# Reading a minibinder interface, edit by edit

The target is a RelE/ParE family plasmid stabilization system protein from Verrucomicrobiota, or possibly one domain of it: MRFVEYHPKAPADAKKLLDHYESISLPLGDSFWIELLETIELARKEPEQHHFDATGLRRSNLKRFPVHILFRIKEGSIRVTAIRHNRQNPRFGSKRR

The starting design is an 80-residue minibinder: MILTPKERKEAREEIEAIKRALKMQAMWTKEFTKAIGYVEAKGKGDAPEGVAMNKELRSRKAASMKRVRERMAELKRMLA

Computed backbone of the complex, before any changes:
Amino acid sequence: MRFVEYHPKAPADAKKLLDHYESISLPLGDSFWIELLETIELARKEPEQHHFDATGLRRSNLKRFPVHILFRIKEGSIRVTAIRHNRQNPRFGSKRR
Amino acid sequence: MILTPKERKEAREEIEAIKRALKMQAMWTKEFTKAIGYVEAKGKGDAPEGVAMNKELRSRKAASMKRVRERMAELKRMLA
Repeated sequence: MRFVEYHPKAPADAKKLLDHYESISLPLGDSFWIELLETIELARKEPEQHHFDATGLRRSNLKRFPVHILFRIKEGSIRVTAIRHNRQNPRFGSKRR
Repeated sequence: MILTPKERKEAREEIEAIKRALKMQAMWTKEFTKAIGYVEAKGKGDAPEGVAMNKELRSRKAASMKRVRERMAELKRMLA
């Protein structure tokens, strides 16, 4: 079974976005988090179905939120390197491994 | 009380999304804890910040999962 890893800064990316959506409402934050987890799970199960972003990393978009994850495939795992707003500077997280 | 076929379909889909998220939460929390712990183990000056962030996220996610379970229960009652 393929595992999921995170770059050490990816949790902070997630927290920043969660803070934003929870500031609007707690249920919106809940919905964001659920969809984030589902997006990561889809990337884990079918990692090669996701197109490359300009950073050279694979990208998977949330459906209802303007947010995407960046990840790469490793032996036996995927590594989520960044979690970004769609309009964020496209170089954000590009140096992460 | 009375749901349209579309509303019933949407409620079922939301229940399944919640079920999947609840299954995944423990695994993702474990990996987030490892990622934060890696930074702490390296003796970075921001180690207390990482510990505080992990504790806050765990607490917020526990409260969130309680709300999400109640939402699922409500949806099931609507479909009954």

The site is largely helical. It offers nonpolar surface at target Tyr6, Pro8, Pro11, Trp33, Ile34 and Leu37, alongside the basic Lys15 and the acidic Asp19, Glu22, Asp30 and Glu38. The binder meets it with two helices.

All structures and outcomes here come from computation, with nothing measured in the lab. Each variant is compared with the parent sequence, meaning the best design so far.

## 1. Phe32Met/Val68Asp

Binder Phe32, on helix 1, nestles among target Tyr6, Pro11, Ala14 and Trp33, while Val68, on helix 2, rests against target Asp30 and Ile34. Does Phe32Met/Val68Asp tend to improve binding or spoil it?

It is predicted to spoil it badly, and no reliable pose emerges. Losing an aromatic ring could be responsible, as could placing an acid beside target Asp30.

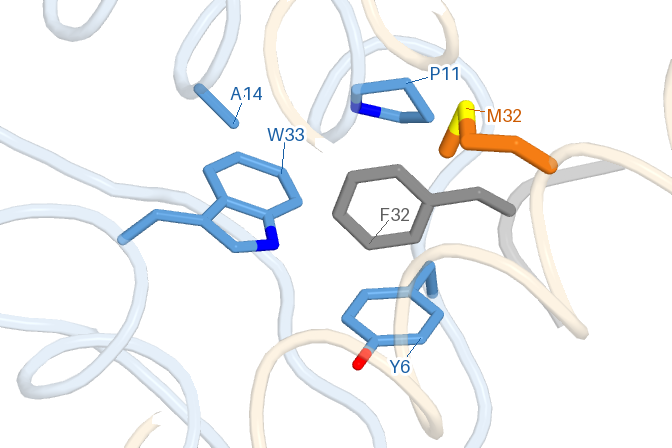
Phe32Met is laid onto the parent's pose, with the old side chain gray, the new one orange, and target Tyr6, Pro11, Ala14 and Trp33 blue. The close-ups each come from a single predicted structure, whose polar contacts are dashed; only those that persist from model to model count as bonds in the text.

## 2. Phe32Gly/Arg60Glu

Binder Phe32 sits in that same nonpolar cluster. Arg60, on helix 2, forms salt bridges with target Asp19 and Glu22, close to the like-charged Lys15. What does Phe32Gly/Arg60Glu do to binding?

It greatly weakens predicted binding, leaving the binder's placement uncertain. Glycine strips away a side chain and glutamate points acid at acid, so either edit could plausibly do the damage.

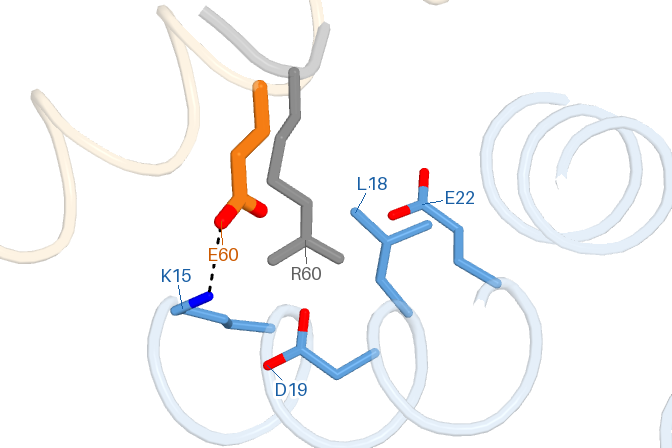
Arg60Glu appears with target Lys15, Leu18, Asp19 and Glu22.

## 3. Gly50Val/Met53Thr

On binder helix 2, Gly50 has no steady contact, and Met53 touches target Pro11, Ala12 and Lys15. Does Gly50Val/Met53Thr hold onto the target as well as before?

Yes, and the prediction is that it holds better. Val50 reaches target Pro8, while Thr53 stays against Ala12. Elsewhere, binder Ala21 picks up target Leu37, Met24 picks up Ile40, and Asp46 forms a salt bridge with Lys9. Valine may fill space that glycine leaves empty, though the credit cannot be divided. Both edits enter the parent sequence.

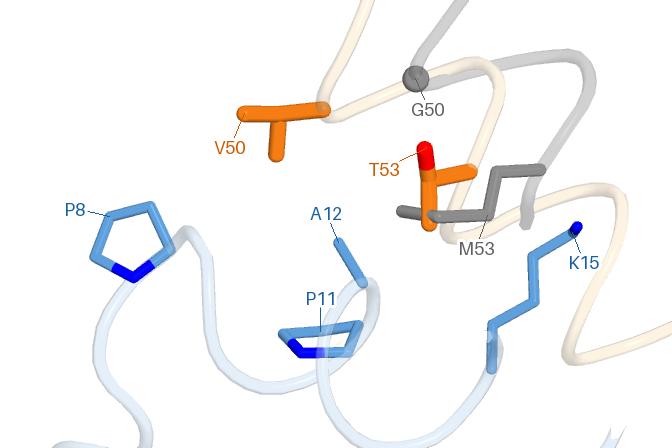
Gly50Val and Met53Thr are shown with target Pro8, Pro11, Ala12 and Lys15.

## 4. Arg60Lys/Lys61Arg

Binder Arg60 pairs with target Asp19 and Glu22 and leans on Leu18. Its neighbor Lys61 lies against target Leu18 and Trp33. What should we expect when Arg60Lys/Lys61Arg swaps them?

Binding is expected to be severely impaired, and there is no dependable pose. Net charge is unchanged, which suggests that side-chain shape or reach matters at one or both positions.

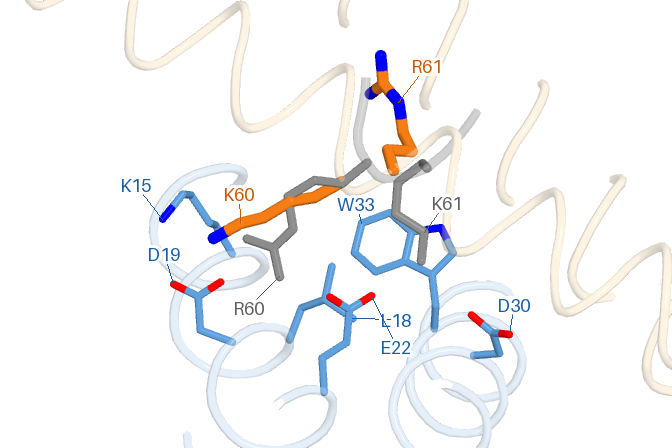
Arg60Lys/Lys61Arg is overlaid on the parent's pose near target Leu18, Asp19, Glu22 and Trp33.

## 5. Arg60Val/Met65Glu

Binder Arg60 bridges to target Asp19 and Glu22, whereas Met65, further along helix 2, only grazes target Trp33. Does Arg60Val/Met65Glu help or hurt?

It hurts computed binding a great deal, and the binder cannot be placed with confidence. Valine cannot form salt bridges, and the added glutamate may be unwelcome near an acidic surface, but their effects are not separated.

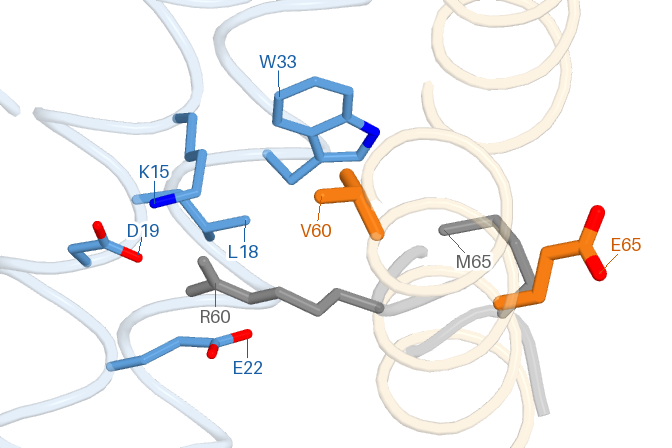
Arg60Val/Met65Glu is set on the parent's pose beside target Asp19, Glu22 and Trp33.

## 6. Arg20Tyr

Binder Arg20, on helix 1, makes a salt bridge with target Glu38. What effect does Arg20Tyr have?

Modelled binding becomes far weaker, with no trustworthy pose to inspect. The lost positive charge is one possible cause, and a poor fit for the bulky ring is another.

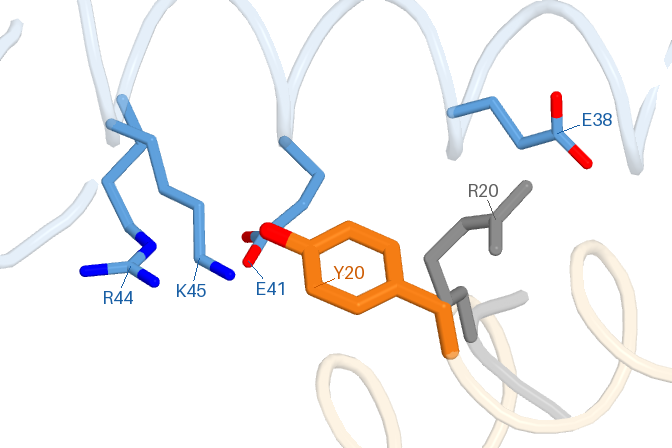
Arg20Tyr is laid onto the parent's pose with target Glu38, Glu41, Arg44 and Lys45.

## 7. Thr53Arg/Arg60Lys

Binder Thr53 touches target Ala12, and Arg60 engages target Asp19 and Glu22. Does the binder hold on as well with Thr53Arg/Arg60Lys?

No, it is predicted to hold far less well, and its pose is unresolved. Arg53 may crowd the surface near target Lys15. Arg60Lys is also suspect, since it features in variant 4, but neither variant tests it alone.

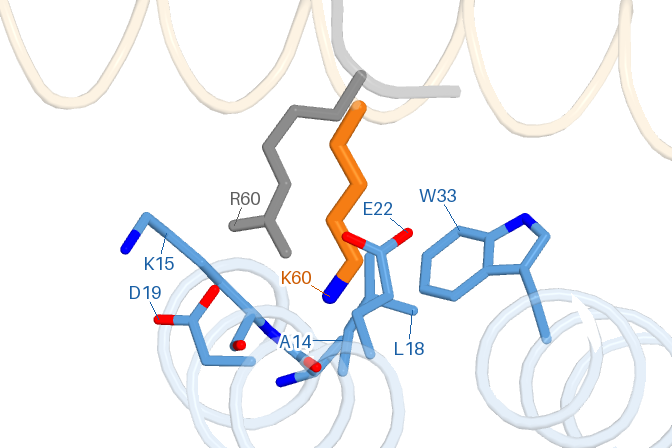
Arg60Lys is superimposed on the parent's pose near target Lys15, Leu18, Asp19 and Glu22.

## 8. Arg60His

Here binder Arg60 changes by itself, at its spot beside target Leu18, Asp19 and Glu22. How should Arg60His compare with the parent sequence?

Predicted binding is heavily impaired, and no convincing complex forms in the model. Histidine is shorter and mostly uncharged, so it probably cannot replace arginine's long reach and the broad, positive tip that suits neighboring acids.

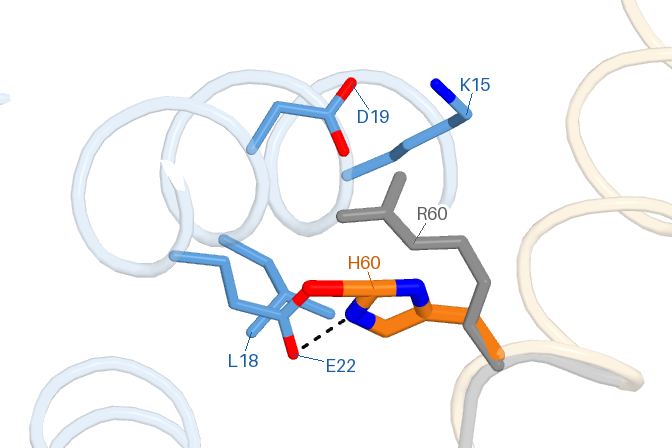
Arg60His is shown with target Lys15, Leu18, Asp19 and Glu22.

## 9. Met24Arg/Leu57Gln

Binder Met24, on helix 1, lies against target Leu37, Ile40 and Glu41. Leu57, on helix 2, touches target Pro11, Lys15 and Trp33. Does Met24Arg/Leu57Gln tend to improve binding or spoil it?

It spoils predicted binding by a wide margin, leaving the pose in doubt. Both edits put polar groups against largely greasy surface, which likely offers little in return for the water they shed.

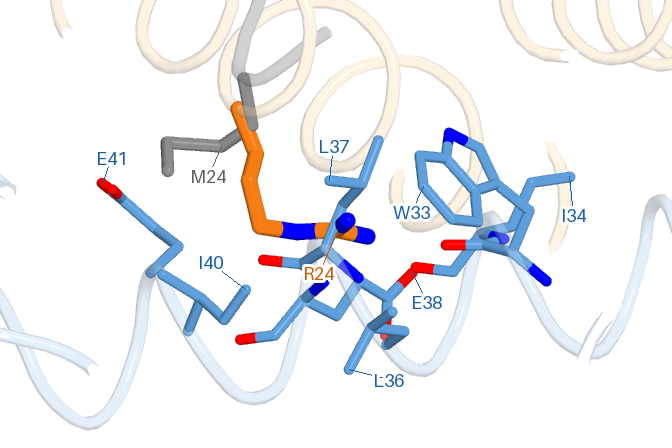
Met24Arg is overlaid on the parent's pose near target Leu37, Glu38, Ile40 and Glu41.

## 10. Asp46Pro/Glu56Asp

On binder helix 2, Asp46 and Glu56 form salt bridges with target Lys9 and Lys15, respectively. What does Asp46Pro/Glu56Asp do to binding?

It weakens it in the model. Asp56 keeps its bridge, but Pro46 has no steady partner. Binder Val50 also loses target Pro8, and Lys61 loses target Leu18. Proline may disturb the local backbone as well as removing a charge, although the shorter Asp56 could contribute.

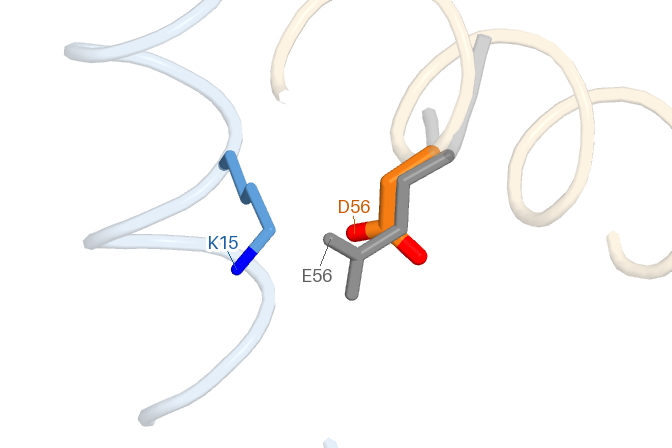
Glu56Asp appears beside target Lys15.

## 11. Arg67Gln

Binder Arg67, on helix 2, rests on target Leu26 and forms a salt bridge with Asp30. Does Arg67Gln preserve the grip?

No, the predicted grip is far weaker, and the binder has no clear placement. Glutamine can still make hydrogen bonds, so this position probably depends on arginine's charge, its length, or both.

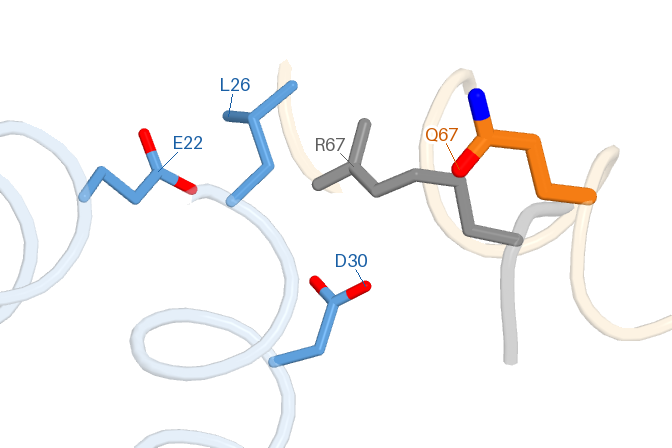
Arg67Gln is shown with target Glu22, Leu26 and Asp30.

## 12. Glu31Ile/Glu56Lys

Binder Glu31, on helix 1, just brushes target Val4, while Glu56 lies along target Lys15 and pairs with its charge. What is the outlook for Glu31Ile/Glu56Lys?

Binding is expected to be impaired. Ile31 meets target Tyr6, and Lys56 still touches Lys15, without the salt bridge. Binder Ala21 and Lys61 lose target Leu37 and Leu18, respectively. Repulsion between Lys56 and target Lys15 is a plausible cause, but Ile31 may carry its own cost.

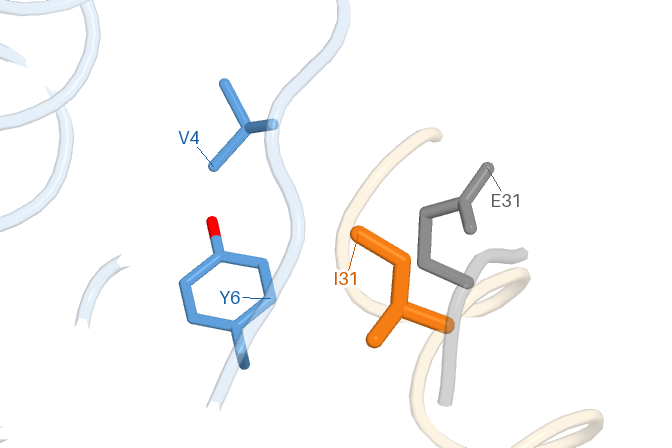
Glu31Ile appears with target Val4 and Tyr6.

## 13. Asp46Glu

Binder Asp46 pairs with target Lys9, and Asp46Glu lengthens it by one carbon. Does that help or hurt?

It hurts predicted binding. The salt bridge survives, and the only contact lost is a distant one between binder Lys61 and target Leu18. The contacts do not readily explain this result.

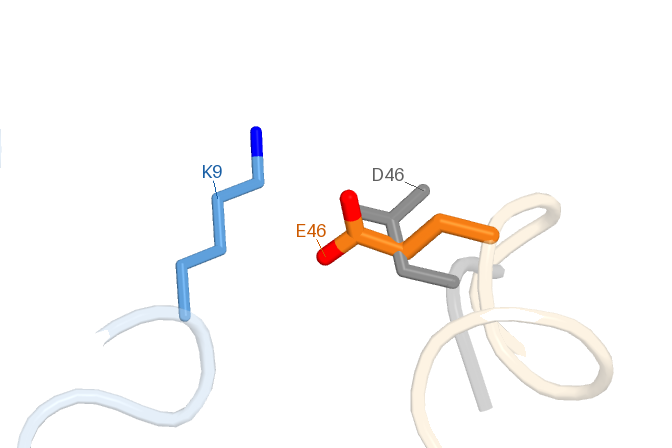
Asp46Glu is shown beside target Lys9.

## 14. Asn54Leu

Binder Asn54, on helix 2, sits against target Pro11. What does Asn54Leu do to binding?

It greatly strengthens predicted binding, and Leu54 joins the parent sequence. Leucine touches target Tyr6 as well as Pro11, and probably suits those rings better than a polar amide does.

The pose also shifts. Binder Met27 gains target Glu41, Trp28 gains Glu38, and Glu31 hydrogen bonds to the backbone of Val4. Binder Ala21 and Met24 leave target Leu37, and Arg20 gives up its bridge to Glu38, so that bridge appears dispensable in this pose.

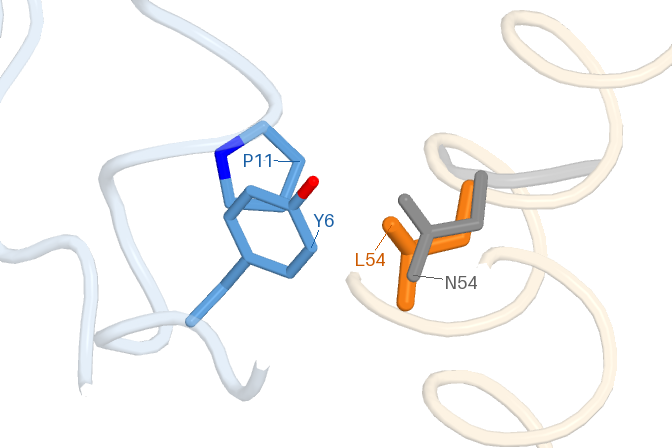
Asn54Leu appears with target Tyr6 and Pro11, with the old binder laid onto the new pose.

## 15. Phe32His/Leu54Pro

Binder Phe32 now rests on target Trp33 and Leu37, and Leu54 on target Tyr6 and Pro11. Does Phe32His/Leu54Pro hold on as well?

No, it is modelled to hold far less well, and in a different pose. His32 lies by target Leu26, Pro27 and Asp30, hydrogen bonding to Asp30 and the Leu26 backbone. Pro54 makes no lasting contact. A more polar ring and a helix-breaking proline may together undo the nonpolar core of the interface.

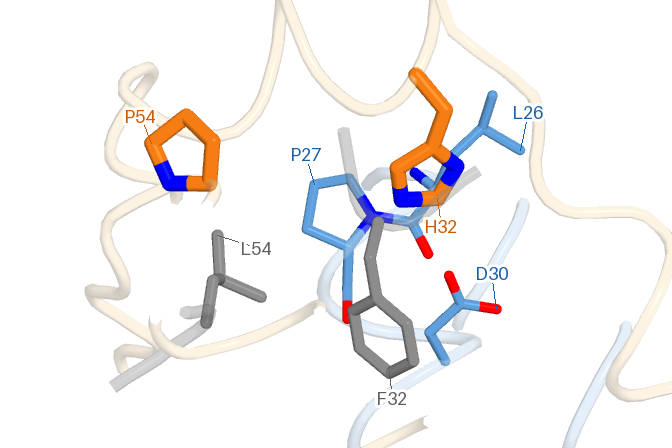
Phe32His/Leu54Pro appears with target Leu26, Pro27 and Asp30, with the old binder laid onto the new pose.

## 16. Ser64Arg

Binder Ser64, on helix 2, touches target Asp30 and hydrogen bonds to it. How should Ser64Arg fare against the parent sequence?

Binding is predicted to be impaired. Arg64 forms a salt bridge with target Asp30 and reaches Trp33, and binder Arg20 regains target Glu38. However, binder Met27, Trp28 and Glu31 lose the contacts they gain in variant 14. The larger side chain may nudge the binder out of its better fit.

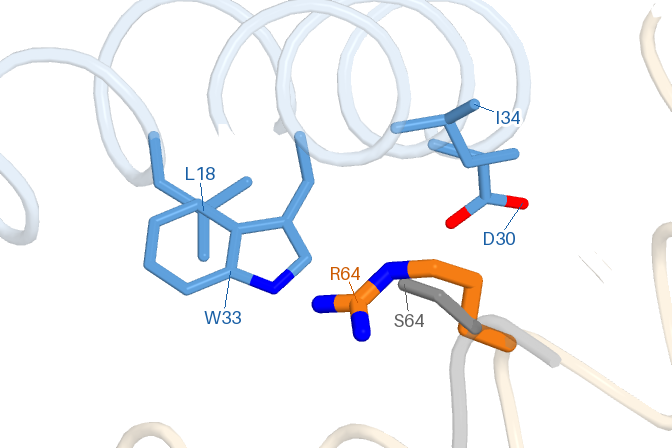
Ser64Arg is shown with target Leu18, Asp30, Trp33 and Ile34.

## What this target wants

The best design carries Gly50Val/Met53Thr/Asn54Leu and is predicted to bind far better than the start, with a confidently modelled interface: MILTPKERKEAREEIEAIKRALKMQAMWTKEFTKAIGYVEAKGKGDAPEVVATLKELRSRKAASMKRVRERMAELKRMLA

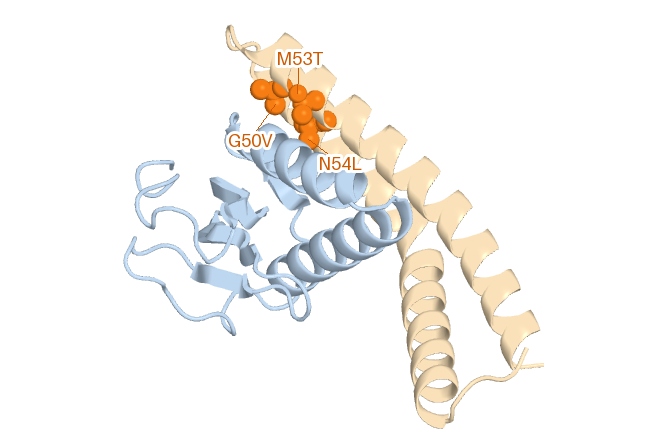
The whole complex shows the target in pale blue and the binder in pale orange, with Val50, Thr53 and Leu54 as orange spheres.

The predictions favor nonpolar side chains facing target Tyr6, Pro8 and Pro11. Binder Leu54 is the clearest case, while Val50 and Thr53 are supported as a pair. Binder Met24, Phe32, Leu57 and Val68 also look worth keeping nonpolar, though each is tested only alongside another edit.

Opposite target Asp19, Glu22 and Asp30, the predictions favor arginine at binder positions 60 and 67, with a small serine at 64. Before the pose shifts, they also prefer Arg20 to tyrosine and Asp46 to glutamate.

They disfavor prolines in helix 2, polar replacements at nonpolar contacts, and charge reversals at salt bridges, all on the evidence of paired edits. Even a new salt bridge is no guarantee of better predicted binding when the fit suffers elsewhere.